Interviewer: The target is the S-Ena type endospore appendage from Bacillaceae.

Target sequence: MSKKKHKKHKKHKKHKSDVSTINKNCGNICGNLQLDNQVPKLDIWEIYHEKDATVFVSVYNSPTSTDSIKVQAFRKDGSSLFFNVPPGNTSSGTVDYAELIRVSRVNQGTIEGRFCLDINFQTNKD

Starting nanobody, numbered sequentially: QVQLVESGGGLVQPGRSLRLSCAASGYISDYFRAAWYRQAPGKQRELVASIYRDGSTYYADSVKGRFTISRDNGKNTVYLQMNSLKPEDTAVYYCNVRPPSYWGQGTQVTVSS

Designer: All structures and outcomes here are computed predictions, not measurements.

Interviewer: The binder's Arg53, in CDR2, forms salt bridges with the target's Asp43 and Glu46. Should I expect Arg53His to alter binding?

Designer: Yes, for the worse, and no reliable pose emerges. Histidine is shorter and mostly neutral, so it probably cannot bridge those acids.

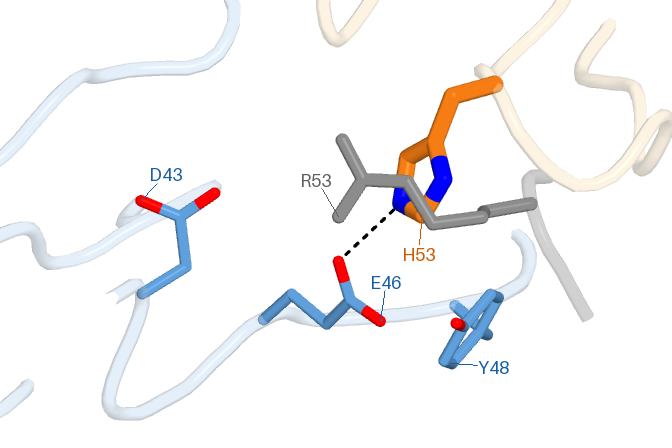
Arg53His, with the old side chain gray, the new one orange, and target residues Asp43, Glu46 and Tyr48 blue. The close-ups each come from a single predicted structure, whose polar contacts are dashed; the text counts only contacts that most of the models share.

Interviewer: With Arg53Tyr facing the same acids, is the binder predicted to attach better?

Designer: No, less well, and its placement is uncertain. Tyrosine offers length and a hydroxyl, but no positive charge.

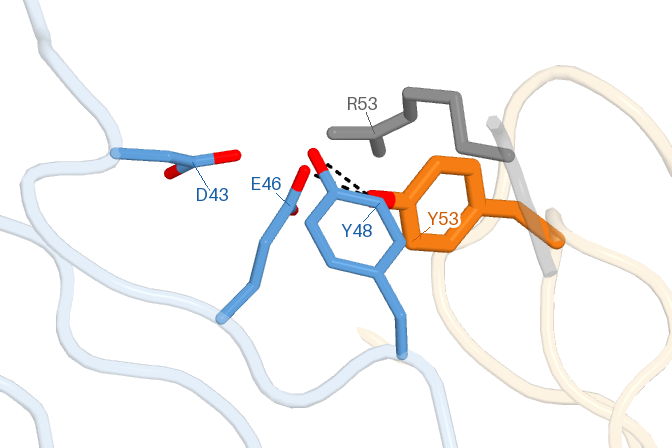
Arg53Tyr near the target's Asp43, Glu46 and Tyr48.

Interviewer: Judge Arg53Ser, a small polar residue in place of those bridges: does predicted binding drop?

Designer: Yes, it drops, again without a dependable pose. Removing bulk fails too, which suggests the acids need arginine's charge and reach.

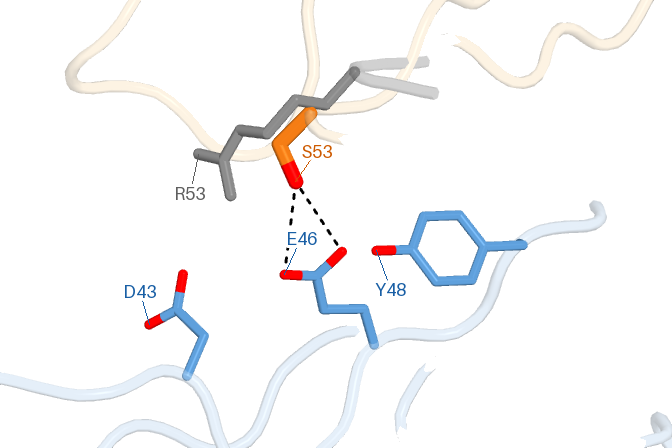
Arg53Ser near the target's Asp43, Glu46 and Tyr48.

Interviewer: Tyr52 in CDR2 lies against the target's Ile47, Tyr48 and His49, and hydrogen-bonds to Glu50 and the His49 backbone. Is Tyr52Asn predicted to bind less well than the baseline?

Designer: Yes, less well, with no trustworthy placement. Asparagine can hydrogen-bond but probably cannot span the stretch the ring covers.

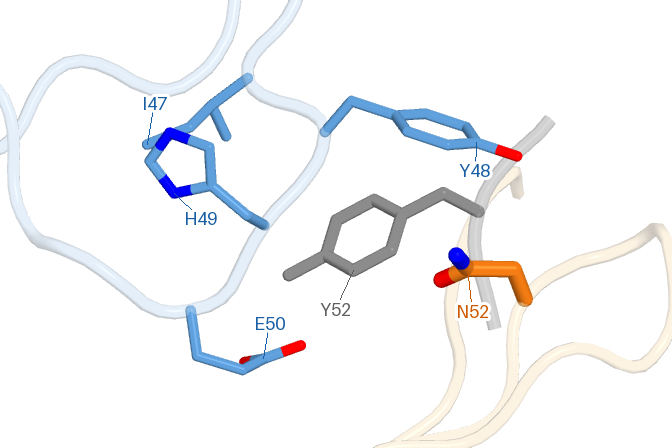
Tyr52Asn beside target residues Ile47 through Glu50.

Interviewer: Pro99 in CDR3 rests on the target's Phe74 and Leu100. Does Pro99Phe improve predicted binding?

Designer: No, it binds worse, and the model finds no convincing pose. The patch is hydrophobic, but phenylalanine may be too large, or the loop may need proline's rigidity.

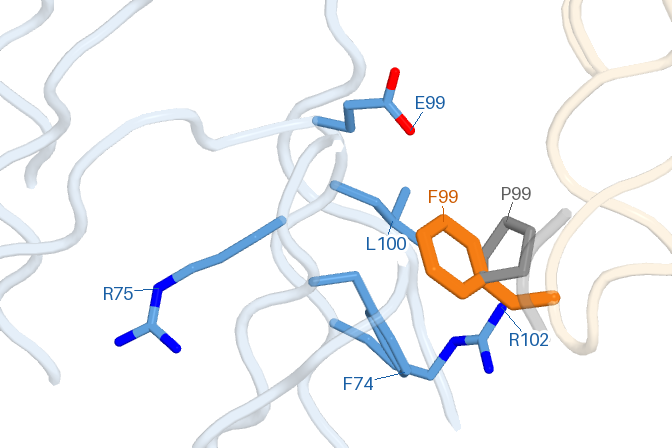
Pro99Phe near the target's Phe74 and Leu100.

Interviewer: Tyr58 in CDR2 leans on the target's Glu50. In the model, does Tyr58Asp tighten or loosen the complex?

Designer: It tightens it, and this mutant becomes the baseline. The pose shifts: Asp58 meets the target's His49, and the binder's Ser56 hydrogen-bonds to that histidine. The binder's Arg33, Leu47 and Ser50 all lose Glu50. Aspartate may suit a histidine neighbour, though the contacts alone don't explain the net gain.

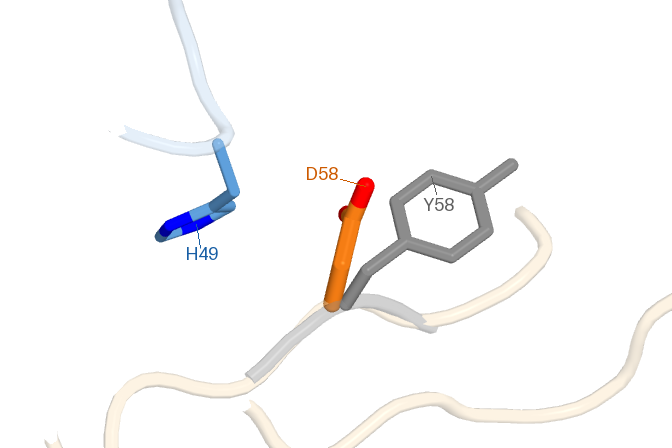
Tyr58Asp beside the target's His49, with the old binder laid onto the new pose.

Interviewer: Should I expect Ser56Asn, at the CDR2 serine now bonded to His49, to leave binding intact?

Designer: No, the prediction is far worse, with no reliable pose. This particular arrangement may depend on serine's short hydrogen bond.

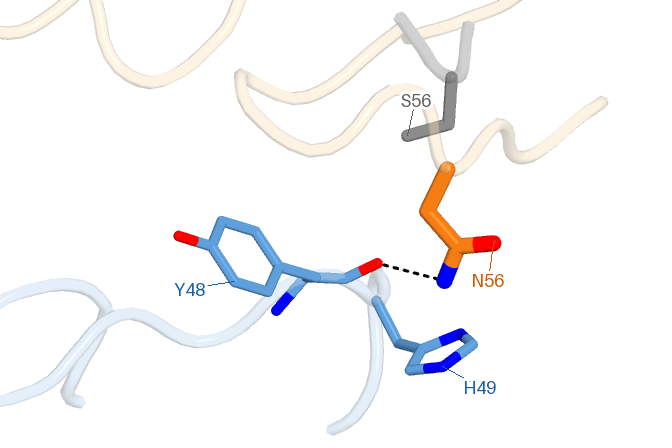
Ser56Asn near the target's Tyr48 and His49.

Interviewer: Pro99 still touches Phe74 and Leu100, and its backbone now hydrogen-bonds to the target's Arg102. Is Pro99Arg predicted to attach better?

Designer: No, far less well, and it cannot be placed with confidence. As with phenylalanine, added bulk and lost rigidity are plausible causes, here with a charge on a greasy patch.

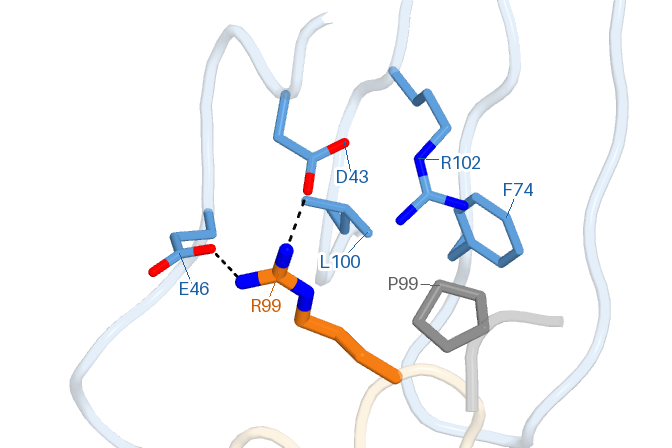
Pro99Arg near the target's Phe74, Leu100 and Arg102.

Interviewer: The binder's Arg53 still bridges Asp43 and Glu46, but sits near the target's positive Arg102. Judge Arg53Phe: does predicted binding drop?

Designer: Yes, steeply, leaving the pose uncertain. Any relief from repulsion seems small beside the loss of the salt bridges.

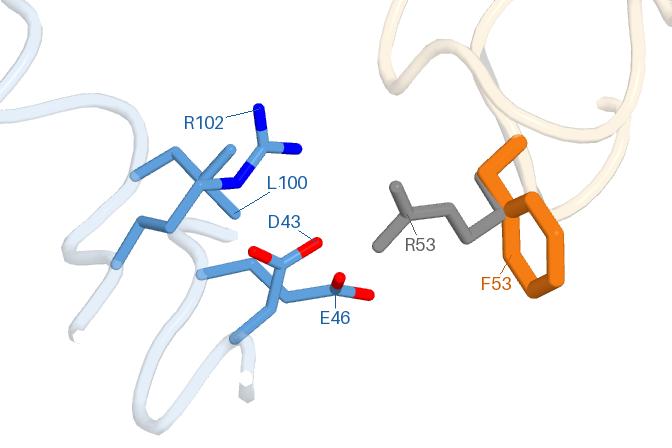
Arg53Phe laid onto the earlier pose, near the target's Asp43, Glu46 and Arg102.

Interviewer: Ala34 in CDR1 makes no lasting target contact. Is Ala34Val predicted to bind less well than the baseline?

Designer: No, about as well. Valine also stays clear of the target, which likely explains it. The baseline keeps alanine.

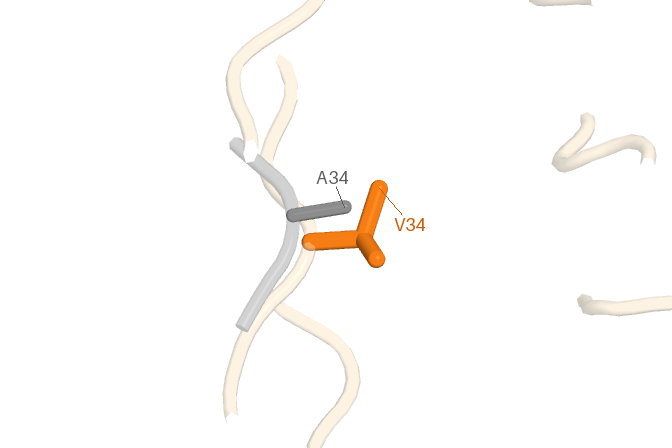
Ala34Val, with no target residue close enough to draw.

Interviewer: In this pose, the binder's Tyr52 packs against His49. Does Tyr52Asn improve predicted binding here?

Designer: No, it binds worse. Asparagine only grazes the target's Ile47 and Glu50, and Ser56 loses its bond to His49. The binder's Arg33 gains a salt bridge to Glu99, but that apparently cannot replace the ring.

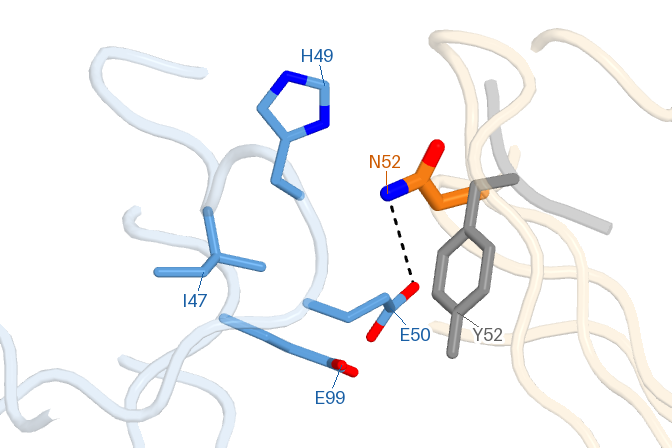
Tyr52Asn near the target's Ile47, His49 and Glu50.

Interviewer: Phe32 in CDR1 contacts the target's Glu46, Glu99 and Leu100. Does Phe32Leu tighten or loosen the modelled complex?

Designer: It tightens it, giving a new baseline. Leucine keeps both glutamates and lets go of Leu100. Ser56 loses its hydrogen bond to His49, but the target's Glu50 regains a salt bridge from Arg33, packing from framework Leu47 and a hydrogen bond from Ser50. The smaller side chain may let the binder settle back onto Glu50.

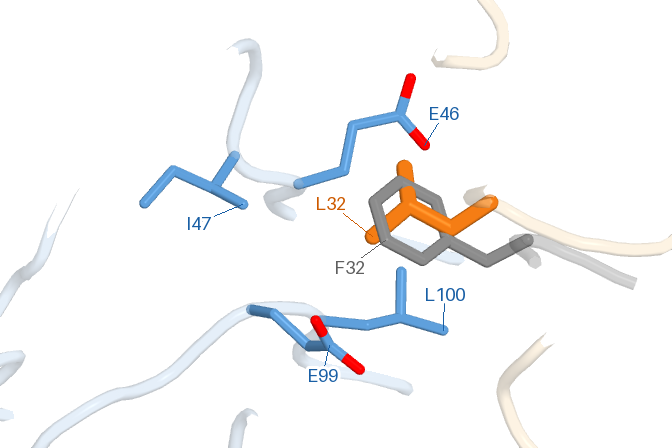
Phe32Leu near the target's Glu46, Glu99 and Leu100.

Interviewer: Arg98 in CDR3 lies along the target's Lys76 and forms a salt bridge with Glu99. Should I expect Arg98Gln to alter binding?

Designer: Yes, much for the worse. Glutamine hydrogen-bonds to Glu99 and the Lys76 backbone, but the salt bridge goes. Despite new contacts from the binder's Leu32 and Ser56, Arg33 and Leu47 lose Glu50, and Tyr52 loses Tyr48. The charge pair probably steadies the wider interface.

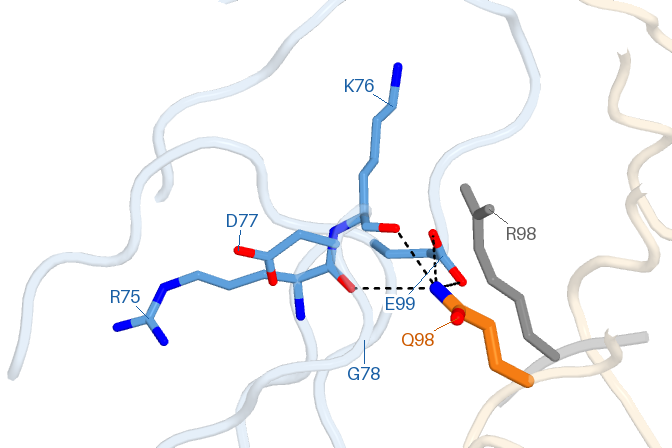
Arg98Gln near the target's Lys76 and Glu99.

Interviewer: The binder's Ser56 now simply rests against His49. With Ser56Asp, is attachment predicted to be better?

Designer: No, far weaker. Aspartate still touches His49, but the pose moves and Arg33, Leu47 and Ser50 lose Glu50. Another acid near the binder's Asp54 and Asp58 may crowd too much negative charge together.

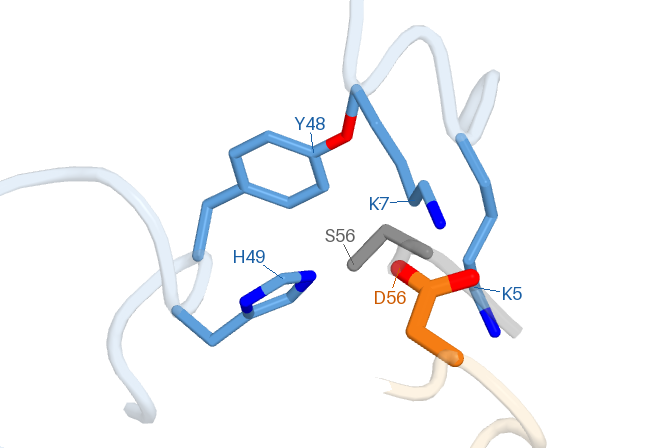
Ser56Asp near the target's Tyr48 and His49.

Interviewer: Asp54 in CDR2 packs against the target's Tyr48. Judge Asp54Asn: does predicted binding drop?

Designer: No, it climbs, and the change joins the baseline. Asparagine keeps Tyr48, while the binder's Ser56, Thr57 and Asp58 lose contacts with His49. The contacts don't explain the gain, but a neutral amide may be easier to bury against a ring on this acidic surface.

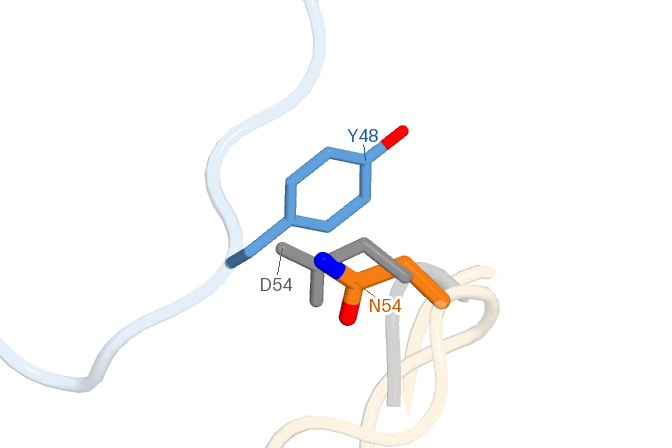
Asp54Asn beside the target's Tyr48.

Interviewer: That leaves the binder's Ser56 just brushing Tyr48. Is Ser56Asn predicted to bind less well than this baseline?

Designer: No, about as well, so serine stays. Asparagine packs against Tyr48 and hydrogen-bonds to its backbone, without a net benefit. The earlier penalty probably reflected a serine bond to His49 that this baseline lacks.

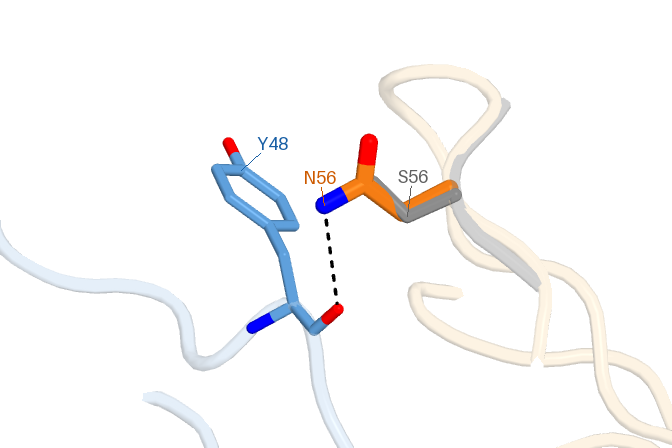
Ser56Asn beside the target's Tyr48.

Interviewer: Asp30 in CDR1 has no consistent target contact. Does Asp30Glu improve predicted binding?

Designer: No, it stays about the same, and aspartate is kept. Glutamate makes no steady contact either. The binder's Arg53 nears Arg102 and Tyr52 loses packing on Glu50, with little apparent effect.

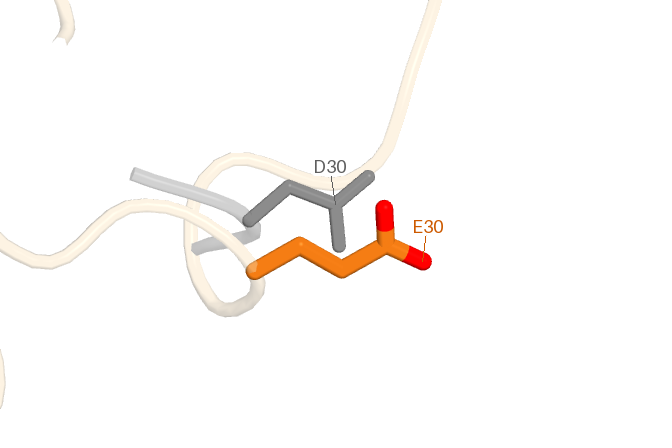
Asp30Glu, with no target residue close enough to draw.

Interviewer: Ser101 in CDR3 skims the target's Gly78. Does Ser101Val tighten or loosen the modelled complex?

Designer: Neither; it is essentially unchanged, so the baseline stands. Valine also only skims Gly78, probably too lightly to matter.

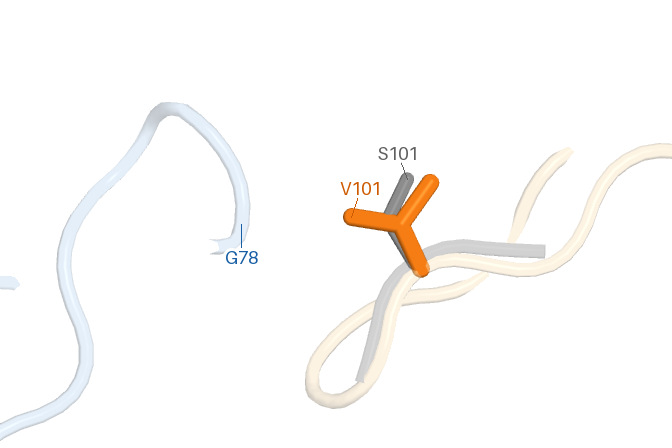
Ser101Val near the target's Gly78.

Interviewer: Which design is best overall?

Designer: The one carrying Tyr58Asp, Phe32Leu and Asp54Asn. It is predicted to bind far better than the start, with moderate confidence in its interface.

Final sequence: QVQLVESGGGLVQPGRSLRLSCAASGYISDYLRAAWYRQAPGKQRELVASIYRNGSTDYADSVKGRFTISRDNGKNTVYLQMNSLKPEDTAVYYCNVRPPSYWGQGTQVTVSS

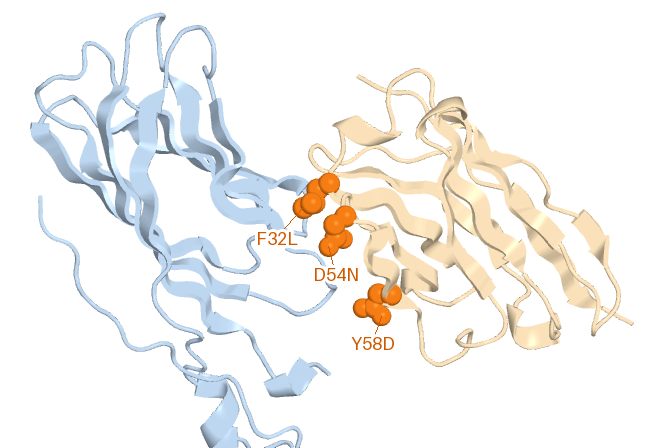
The final complex, with the target pale blue, the binder pale orange and the changed side chains as orange spheres.

Interviewer: What does this target want from a binder?

Designer: The predictions favor positive charge facing its acids: Arg53 for Asp43 and Glu46, and Arg98 for Glu99. Arg33 pairs with the target's Glu50, supported by Leu47 and Ser50, though none of those three is changed in any mutant. They also favor Tyr52's ring along the target's Ile47 to Glu50, and compact Pro99 on Phe74 and Leu100.

Around those anchors, the binder does better with leucine than phenylalanine at 32, neutral asparagine at 54, and aspartate at 58. That last gain comes with a shifted pose, and Asp58 ends up beside Glu50, so it implies no general preference for acids.

The predictions argue against neutralizing Arg53 or Arg98, shrinking Tyr52, enlarging Pro99 or putting an acid at binder position 56. The modest changes at 30, 34 and 101, which hardly reach the target, make little difference.